# Reading an antibody interface on bacterioferritin, one mutant at a time

## The target and its site

Bacterioferritin is a bacterial iron-storage protein. The version here comes from Hyphomicrobiales, and the sequence may be only one domain of it. The binder is an antibody Fv, with one heavy-chain and one light-chain variable domain.

Target sequence: MKGEDRIIERLNEALFLELGAVNQFWLHYRLLEDWGYFKLAKKEREESIEEMHHADRIIERTIFLEGHPNLQAVAPLRIGQNVKEVLESDLAGEYDARTSYKKSREICQELGGPHQLSRDPARSARLDRR

Starting binder: VH: EVQLQQSGPELVRPGASMKISCKASGYTFTSYRMNWVKQSHGKNLEWIGLIKPKNGGTSYNQKFKGKATLTVDKSSSTAYMELLSLTSEDSAVYYCARLSYSPDDDTAAVYWGQGTTLTVSS VL: QAVVTQESALTTSPGETVTLTCRSSTGADLEEIDVNWVQEKPDHLFTGLIGGTSNRNPGVPARFSGSLIGDKAALTITGAQTEDEAIYFCALQDGNVSVFGGGTKLTVL

Folding the sequences together gives this model.
């Protein structure tokens, strides 16, 4: 199935953010573990794994639409130097994801409804996480 | 069964150094930090520090920096604490203890060694 | 430089429910750290009771439970017994730093 170019661009924007989140949560997990905050470290690890599942669904959807997923573009990491900064950086990433999601929703509405992007499981999963 | 077996009581002279051992069994030694605790006359407990057996990383109570040195031998599942420049104020009972979770293991159970009595006497 | 505060002494009777508390002077968020409870009986006999704030050690009687109550950690003994007369310490595991309370002497009469 051949997808519209604007839809493929939005999928690759989502992938860019997801891959950044995967790396950020994984490094925060290891930092919190090193700092002895094992409960928080476990939460960050679980978040990183969940973001990889989101990235995987975006890749699958992009291939189905005959697009090329871009795994070489990764959003900049915001790495905290203490627990407070870790949580603040994670929150900032959630705001970026919300902004990107809103733009993608607007583009789907302009293209005659959400039929292509509304079938994207990773995008739906991000909505459910909010 | 988890066990922390410490070395026996010690009588030493002021100015000496001494090393207490803590042999762990019944769990994966490298998955948990090992803590050391001092119990002085009057029964107060003071945390001395901890060591991460996986990489040898340590964290010390500032009061015990320069007094205590923590090491491990992973091959024998044994933690060590060396006390330097001993004085009569170092006379106490010393414990090794496993006091926290590991991210690799859901077990939160707390275990204490039997204690090692140190007497510093002129 | 946290100070961990416990009641210095409590008295209860057999069959009564008693709650021992433990709090940090810094107001640390106890949901993010582990709280441990240990019992000391005569001749330096330490028995771990509760790890990870609420997890009872294997073999510890079910009457012992750990919880958070407001800004405090709590050890509750439901139906105290005469053999529960002991000194009880809490320890806060704040990252790579542990801090012990001064201990609570529980008398059961």
């Amino acid at each position: 199935m051949k997808g519209e170019d604007r839809i493929i661009e939005r999928l690759n924007e989502a992938l860019f953010l997801e891959l950044g989140a995967v790396n950020q949560f994984w490094l925060h997990y290891r930092l919190l573990e090193d700092w002895g905050y094992f409960k928080l470290a476990k939460k960050e690890r679980e978040e990183s794994i969940e973001e990889m599942h989101h990235a995987d669904r975006i890749i699958e959807r992009t291939i189905f639409l005959e697009g090329h997923p871009n795994l070489q573009a990764v959003a900049p990491l915001r790495i905290g130097q203490n627990v407070k900064e870790v949580l603040e950086s994670d929150l900032a990433g959630e705001y970026d994801a919300r902004t990107s999601y809103k733009k993608s929703r607007e583009i789907c509405q302009e293209l005659g409804g959400p039929h292509q992007l509304s079938r994207d499981p990773a995008r739906s999963a991000r909505l459910d996480r909010r | 069964e988890v066990q922390l077996q410490q070395s026996g009581p010690e009588l030493v002279r002021p100015g000496a150094s001494m090393k207490i051992s803590c042999k762990a069994s019944g769990y994966t030694f490298t998955s948990y930090r090992m803590n050391w605790v001092k119990q002085s006359h009057g029964k107060n407990l003071e945390w001395i520090g901890l060591i991460k057996p996986k990489n040898g990383g340590t964290s010390y109570n500032q009061k015990f920096k320069g007094k205590a040195t923590l090491t491990v031998d992973k091959s024998s599942s044994t933690a060590y604490m060396e006390l330097l420049s001993l004085t009569s104020e170092d006379s106490a009972v010393y414990y090794c203890a496993r006091l926290s979770y590991s991210p690799d293991d859901d077990t939160a159970a707390v275990y204490w060694g039997q204690g090692t009595t140190l007497t510093v006497s002129s | 430089q946290a100070v961990v505060t416990q009641e210095s002494a409590l008295t209860t009777s057999p069959g009564e429910t008693v709650t021992l508390t433990c709090r940090s002077s810094t107001g640390a968020d106890l949901e993010e750290i582990d709280v441990n409870w240990v019992q000391e009986k005569p001749d330096h006999l330490f028995t771990g009771l509760i790890g990870g704030t609420s997890n009872r050690n294997p073999g510890v009687p079910a009457r012992f439970s750990g919880s958070l109550i407001g800004d405090k950690a709590a050890l509750t003994i439901t139906g105290a017994q005469t053999e529960d007369e002991a000194i009880y310490f809490c320890a806060l595991q704040d990252g790579n730093v542990s801090v012990f309370g001064g201990g609570t002497k529980l008398t059961v009469l």

Residues are numbered sequentially along each chain as shown, not by an antibody scheme. Everything below rests on computer-predicted structures and on how their interfaces score; nothing has been measured.

The site is mostly helical, with a short loop at Gly36 and Tyr37. Acidic Glu33 and Asp34 lie near one end of this stretch, Phe38 offers an aromatic surface, and Lys39, Lys42 and Arg45 add positive charge. In the starting model, heavy-chain Lys52 forms a salt bridge with the target's Asp34, heavy-chain Tyr101 packs against Phe38 and Lys39, and light-chain Asp34 pairs with Lys39.

## The CDR-H3 loop over Phe38

Problem: Is heavy-chain Y101W (CDR-H3) with light-chain T53I (CDR-L2) something I'd regret ordering, binding-wise?

Solution: Not really; predicted binding is about unchanged, and the starting design remains the running best. Trp101 packs against Phe38 and Lys39 just as Tyr101 did, probably because both side chains are large and aromatic. Light-chain residue 53 grazes Lys39 either way. The light-chain Asp34 salt bridge with Lys39 disappears, without a clear predicted cost.

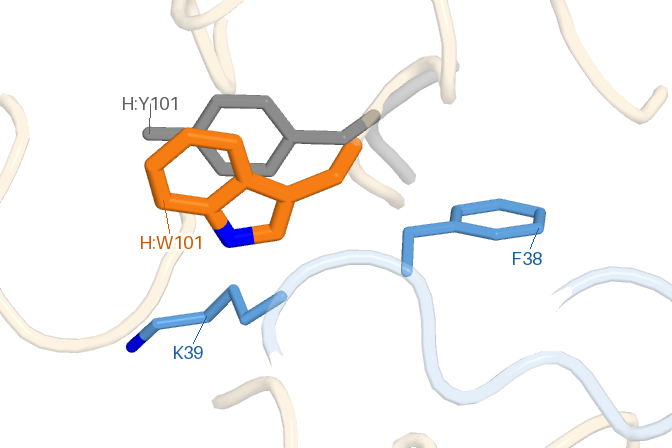
Heavy-chain Y101W beside the target's Phe38 and Lys39 (blue), with the old side chain in gray and the new one in orange. In every panel, a dashed line is a polar contact in that particular model; the text goes by what most predictions agree on, which may be fewer bonds.

Problem: Does pairing heavy-chain S100W (CDR-H3) with light-chain E32I (CDR-L1) make this binder stickier to the target?

Solution: Yes, stickier, by prediction, and this mutant becomes the running best. Ser100 only brushed Phe38; Trp100 packs against it and hydrogen-bonds to the backbone of Gly36. Glu32 had slight contacts with Tyr37, Val83 and Leu87, while Ile32 packs on Tyr37 and Leu40. Both mutations add nonpolar surface to a partly nonpolar site, a plausible reason for the gain, but their shares can't be separated.

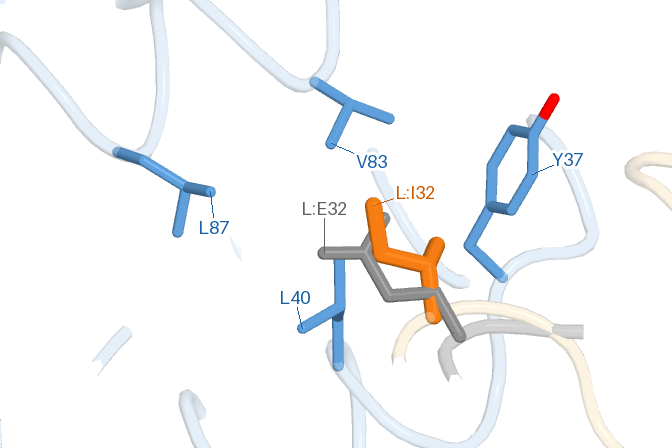
Light-chain E32I near the target's Tyr37, Leu40, Val83 and Leu87.

Problem: If heavy-chain T107I, further along CDR-H3, were made, would you call the result a stronger or weaker binder?

Solution: Stronger, by prediction, so T107I joins the running best. Neither Thr107 nor Ile107 has a steady contact with the target. Nearby, the Asp106 salt bridge with Lys42 gives way to a hydrogen bond from the Asp105 backbone to the same lysine. That exchange doesn't obviously explain a gain, so the cause stays open.

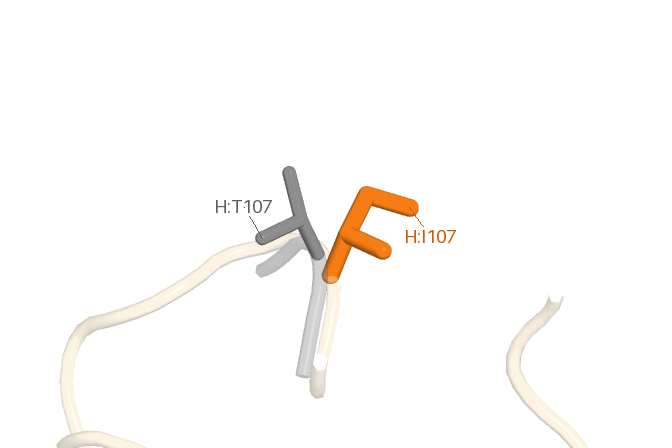
Heavy-chain T107I, with no target residue close enough to be drawn.

## Asp34, Lys39 and the loops that reach them

Problem: Could you check whether heavy-chain R33N (CDR-H1) plus S102P (CDR-H3) gives the target a stronger partner than the running best?

Solution: No, a weaker one is predicted, and the running best stands. Arg33 had hydrogen-bonded to the backbone of the target's Glu33 and packed on Phe38; Asn33 just grazes Phe38. Pro102 does gain packing on Phe38 and Lys42, but Trp100 loses its hydrogen bond to Gly36. Asn is shorter and uncharged, which may suit this acidic corner less well, though the two mutations were not tested apart.

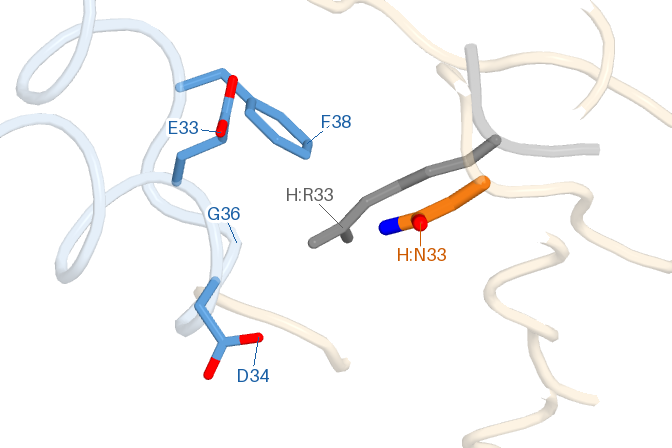
Heavy-chain R33N near the target's Glu33, Asp34, Gly36 and Phe38.

Problem: Thinking about light-chain D29N (CDR-L1) and T53N (CDR-L2) for the binder. Worth it?

Solution: Probably not; binding is predicted to fall sharply, and neither mutation is kept. Thr53 now hydrogen-bonds to Lys39 in the running best, and Asn53 loses that bond. Residue 29 has no steady contact in either form. Asn is polar too, so polarity alone can't account for the drop. Heavy-chain Arg33 and Lys52 even gain hydrogen bonds to the target's Asp34 backbone, so the contacts explain this result only partly.

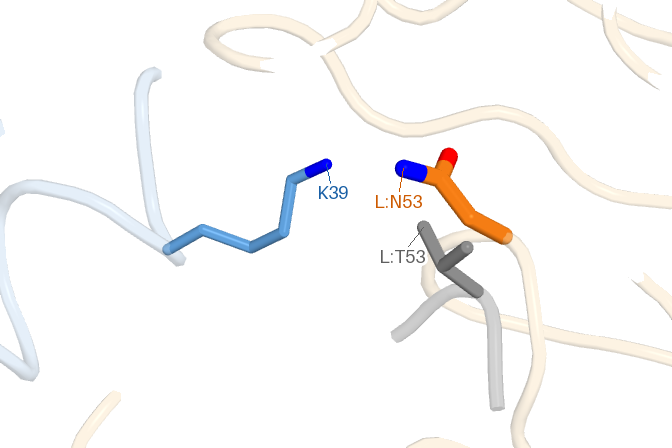
Light-chain T53N beside the target's Lys39.

Problem: Would I regret ordering light-chain L30S (CDR-L1) with G95Y (CDR-L3), binding-wise?

Solution: Probably; predicted binding gets much worse, and the running best is unchanged. Leu30 had made a backbone hydrogen bond to Lys39, and Gly95 sat lightly against Trp35, Gly36 and Tyr37. In the mutant, the model no longer places either residue reliably. A bulky Tyr in place of Gly may crowd the loop, but L30S came along with it, so the blame can't be assigned.

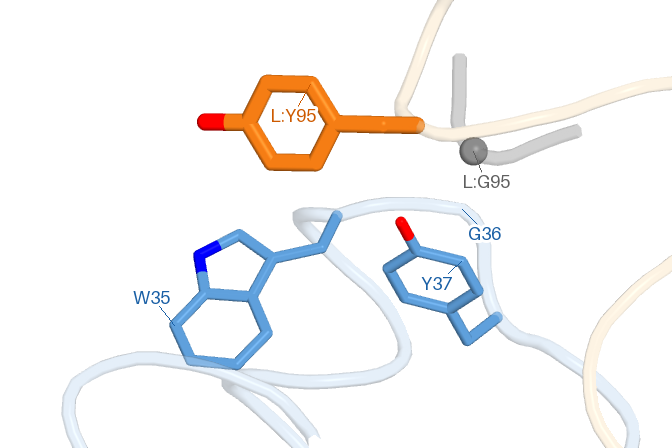
Light-chain G95Y near the target's Trp35, Gly36 and Tyr37.

## From Arg45 to the acidic corner

Problem: Does heavy-chain D104E, in CDR-H3, make the binder stickier to the target?

Solution: No, about equally sticky, by prediction, so Asp104 stays in the running best. Asp104 and Glu104 both pack against Arg45. The two acids carry the same charge and differ only slightly in length, which fits the small effect.

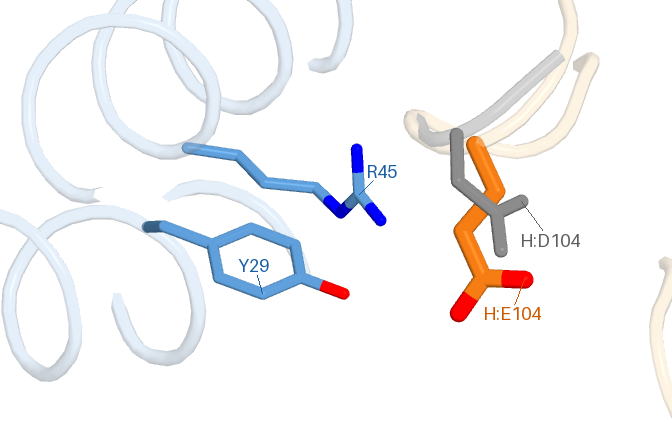
Heavy-chain D104E near the target's Tyr29 and Arg45.

Problem: If heavy-chain R33F (CDR-H1) and K52S (CDR-H2) were made together with light-chain G95T (CDR-L3), would the binder be stronger or weaker?

Solution: Weaker, and by a wide margin, in the prediction; the running best holds. Arg33 had bonded to the Glu33 backbone, and Lys52 had formed a salt bridge with the target's Asp34. The model can't settle where any of the three replacements sits. Removing two positive charges beside acidic residues is a likely contributor, though G95T may matter as well.

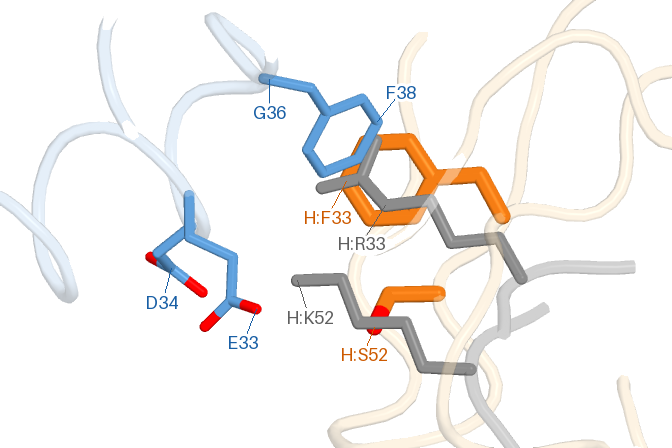
Heavy-chain R33F and K52S near the target's Glu33, Asp34, Gly36 and Phe38.

Problem: If you have time, could you see whether heavy-chain D104E, D105S and A109S, all in CDR-H3, together make a stronger partner than the running best?

Solution: Yes, a stronger partner is predicted, and all three mutations carry forward. Glu104 keeps the packing on Arg45. Ser105 loses the backbone hydrogen bond to Lys42, and residue 109 has no steady contact before or after. Elsewhere, Arg33 moves its hydrogen bond to the backbone of the target's Asp34, and Lys52 gains one there too. D104E alone was predicted to be neutral, so the gain seems to need D105S, A109S or both; the contacts don't say which.

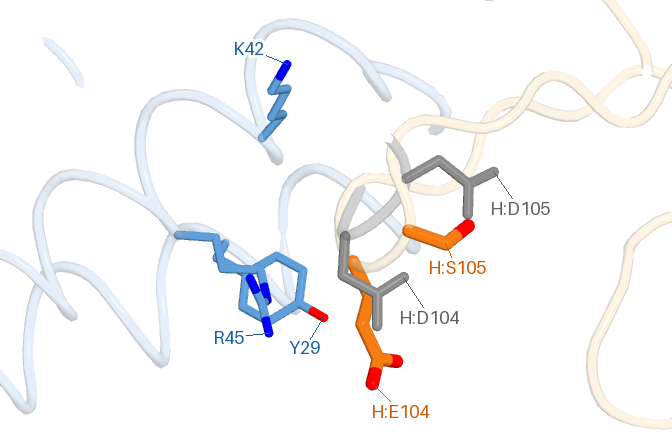
Heavy-chain D104E and D105S near the target's Tyr29, Lys42 and Arg45.

Problem: Thinking about heavy-chain K52M (CDR-H2) and light-chain D34E (CDR-L1). Worth it?

Solution: Probably not; binding is predicted to fall, and the running best stays put. Lys52 had both a salt bridge with the target's Asp34 and a hydrogen bond to its backbone, while Met52 has no steady contact. Heavy-chain Lys54 picks up a salt bridge with that Asp34, evidently without making up the loss. Light-chain Glu34 keeps the hydrogen bonds to the Phe38 and Lys39 backbones. The uncharged Met is therefore the likelier weak point, though not a proven one.

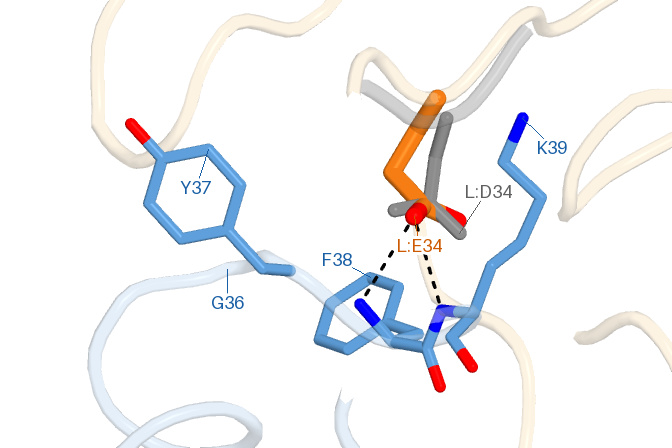
Light-chain D34E near the target's Gly36, Tyr37, Phe38 and Lys39.

## Both chains around Tyr37 and Phe38

Problem: Is heavy-chain Y101S (CDR-H3) with light-chain G95P (CDR-L3) an order I'd regret, binding-wise?

Solution: Probably; predicted binding gets much worse, and neither mutation is adopted. Tyr101 had packed on Phe38, Lys39 and Lys42, whereas Ser101 reaches only Phe38. Pro95 actually packs more closely on Gly36 and Tyr37 than Gly95 did, but the neighboring Gln93 loses its hydrogen bond to the Gly36 backbone. Losing a large aromatic side chain is a reasonable suspect, with G95P as a possible accomplice.

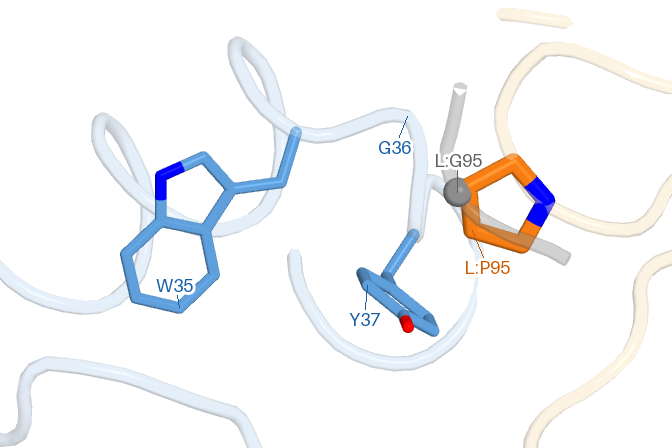
Light-chain G95P near the target's Trp35, Gly36 and Tyr37.

Problem: Does light-chain I32F, in CDR-L1, make this binder stickier to the target?

Solution: No, about equally sticky, by prediction, and Ile32 is retained. Ile32 packs on Tyr37 and Val83; Phe32 packs on Leu40 and Leu87 instead. Both side chains are nonpolar, and each finds nonpolar neighbors, which may be why the swap comes out even.

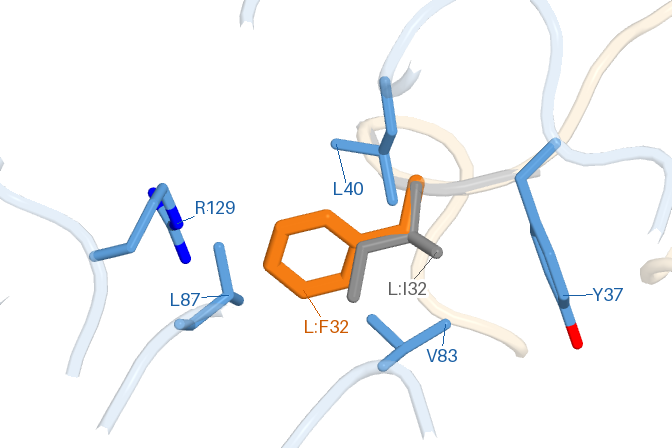
Light-chain I32F near the target's Tyr37, Leu40, Val83, Leu87 and Arg129.

Problem: If heavy-chain L99G (CDR-H3), light-chain E31R (CDR-L1) and light-chain G52F (CDR-L2) were combined, would you expect a stronger or weaker binder?

Solution: Weaker, by a large predicted margin, so the running best remains. Leu99 had a slight contact with Phe38, and Gly99 has none. Phe52 gains packing on Phe38 and Lys39, and Arg31 makes a backbone hydrogen bond to Lys39, yet heavy-chain Tyr101 loses its packing on both residues. Placing a positive Arg near a positive Lys may also hurt, but three mutations at once leave the cause uncertain.

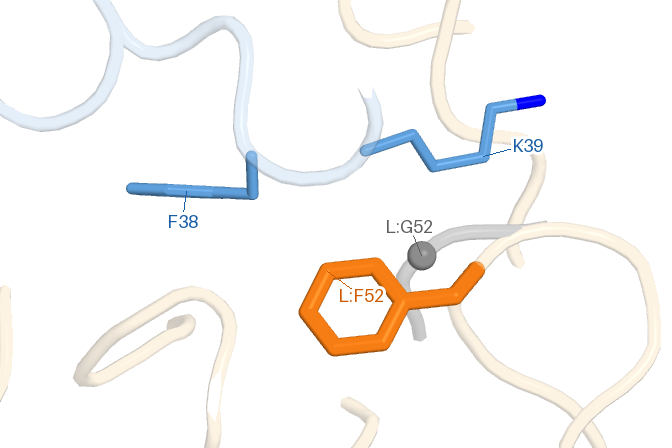
Light-chain G52F beside the target's Phe38 and Lys39.

## Pro103 and Tyr101 at the center of CDR-H3

Problem: Could you check for me whether heavy-chain P103V (CDR-H3) with light-chain D94G (CDR-L3) beats the running best as a partner for the target?

Solution: No, a weaker partner is predicted, and the running best is kept. Val103 holds on to Pro103's packing with Tyr29, Phe38, Ala41 and Lys42, and adds Arg45. Asp94, however, had hydrogen-bonded to Tyr37, and Gly94 has no side chain to do so. That loss is the clearer explanation, although P103V isn't cleared.

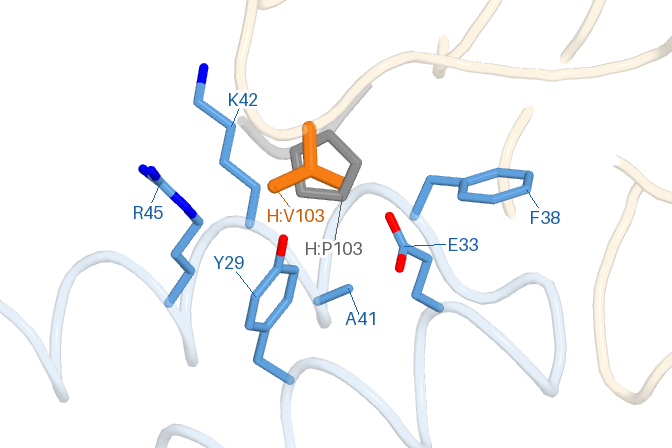
Heavy-chain P103V near the target's Tyr29, Glu33, Phe38, Ala41, Lys42 and Arg45.

Problem: Thinking about heavy-chain P103W on its own. Worth it?

Solution: Probably not; binding is predicted to fall, and Pro103 stays. Trp103 hydrogen-bonds to Tyr29 and packs on Tyr29 and Arg45, but gives up Phe38, Ala41 and Lys42. Tyr101 also loses Lys39, and Glu104 loses Arg45. The large Trp seems to displace its neighbors' contacts.

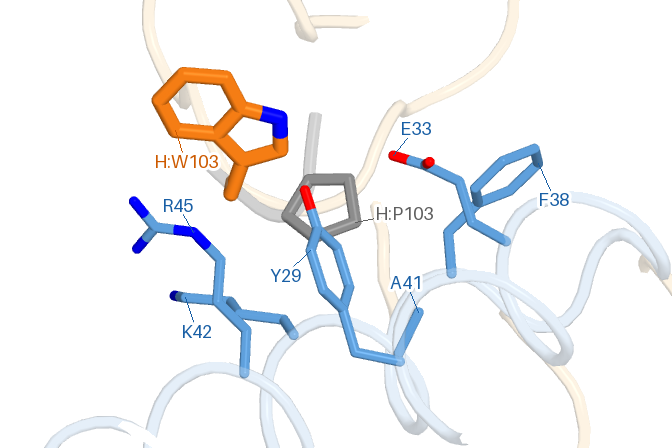
Heavy-chain P103W near the target's Tyr29, Glu33, Phe38, Ala41, Lys42 and Arg45.

Problem: Would heavy-chain P103F (CDR-H3), joined by light-chain G95A and N96S (both CDR-L3), be a regrettable order, binding-wise?

Solution: Probably; predicted binding gets much worse, and the running best survives. Phe103 packs on everything Pro103 did, plus Glu33 and Arg45, and Ala95 packs on Tyr37. Against that, Trp100 loses Glu33 and Phe38, and residue 96 loses its backbone-to-backbone hydrogen bond with Trp35. More contact at one position evidently doesn't guarantee a better interface, and no single mutation can be blamed.

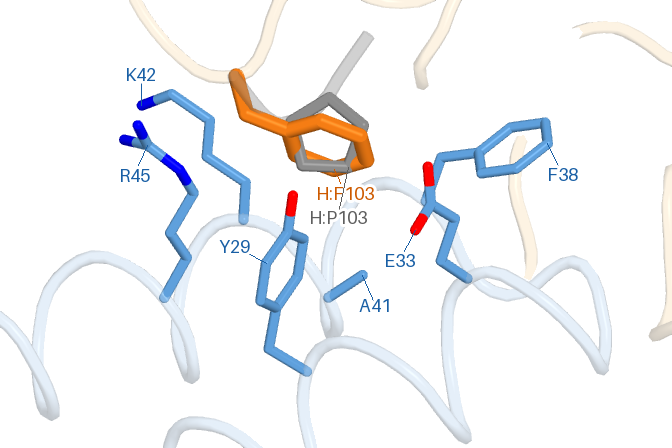
Heavy-chain P103F near the target's Tyr29, Glu33, Phe38, Ala41, Lys42 and Arg45.

Problem: Does heavy-chain Y101D make the binder stickier to the target?

Solution: No, less sticky, by prediction, and Tyr101 stays. An acid near two lysines sounds appealing, yet Asp101 packs only on Phe38 and loses Tyr101's contacts with Lys39 and Lys42. The smaller, non-aromatic side chain probably covers too little of this surface.

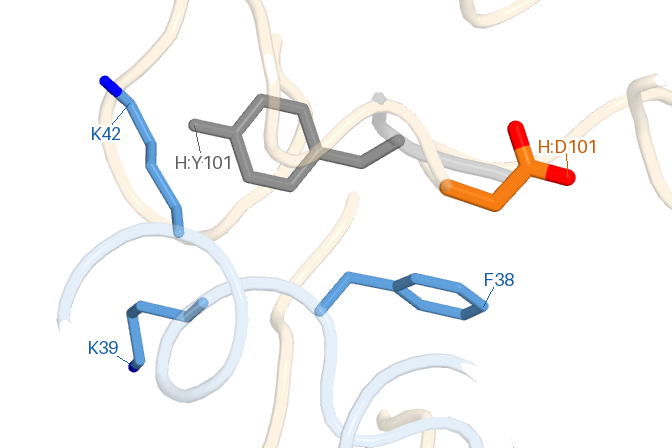
Heavy-chain Y101D near the target's Phe38, Lys39 and Lys42.

## The whole interface

The overall best is the mutant carrying heavy-chain S100W, D104E, D105S, T107I and A109S with light-chain E32I. It is predicted to bind far better than the starting design, and its modelled interface is confident.

Final binder: VH: EVQLQQSGPELVRPGASMKISCKASGYTFTSYRMNWVKQSHGKNLEWIGLIKPKNGGTSYNQKFKGKATLTVDKSSSTAYMELLSLTSEDSAVYYCARLWYSPESDIASVYWGQGTTLTVSS VL: QAVVTQESALTTSPGETVTLTCRSSTGADLEIIDVNWVQEKPDHLFTGLIGGTSNRNPGVPARFSGSLIGDKAALTITGAQTEDEAIYFCALQDGNVSVFGGGTKLTVL

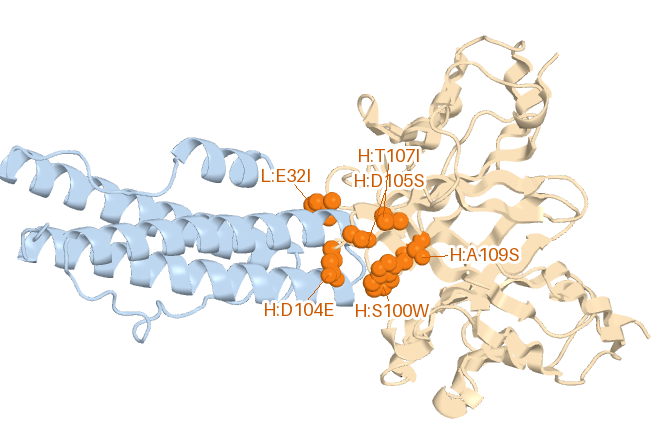
The whole final complex, with the target in pale blue, the binder in pale orange and the side chains that differ from the start as orange spheres.

## What this target wants from a binder

The predictions favor a broad aromatic side chain at heavy-chain 101, over Phe38 and the lysines: Trp looked comparable to Tyr, while Asp alone was worse. Trp100 is also favored, though it arrived with E32I. At heavy-chain 103, compact Pro is preferred; Trp alone was worse, and Val and Phe appeared only in weaker combinations.

Facing the target's Asp34, positive Lys52 and Arg33 look worth keeping, though they were never replaced singly. Either acid serves at heavy-chain 104, near Arg45.

On the light chain, position 32 favors a nonpolar side chain, Ile or Phe. Thr53, Asp94 and Asn96 are best left alone, with the caution that their replacements came in combinations. The same holds for Gly95, where every substitution tried sat in a much weaker mutant.

The things to avoid are losing positive charge beside Asp34, shrinking residue 101, and judging a mutation by its new contacts alone.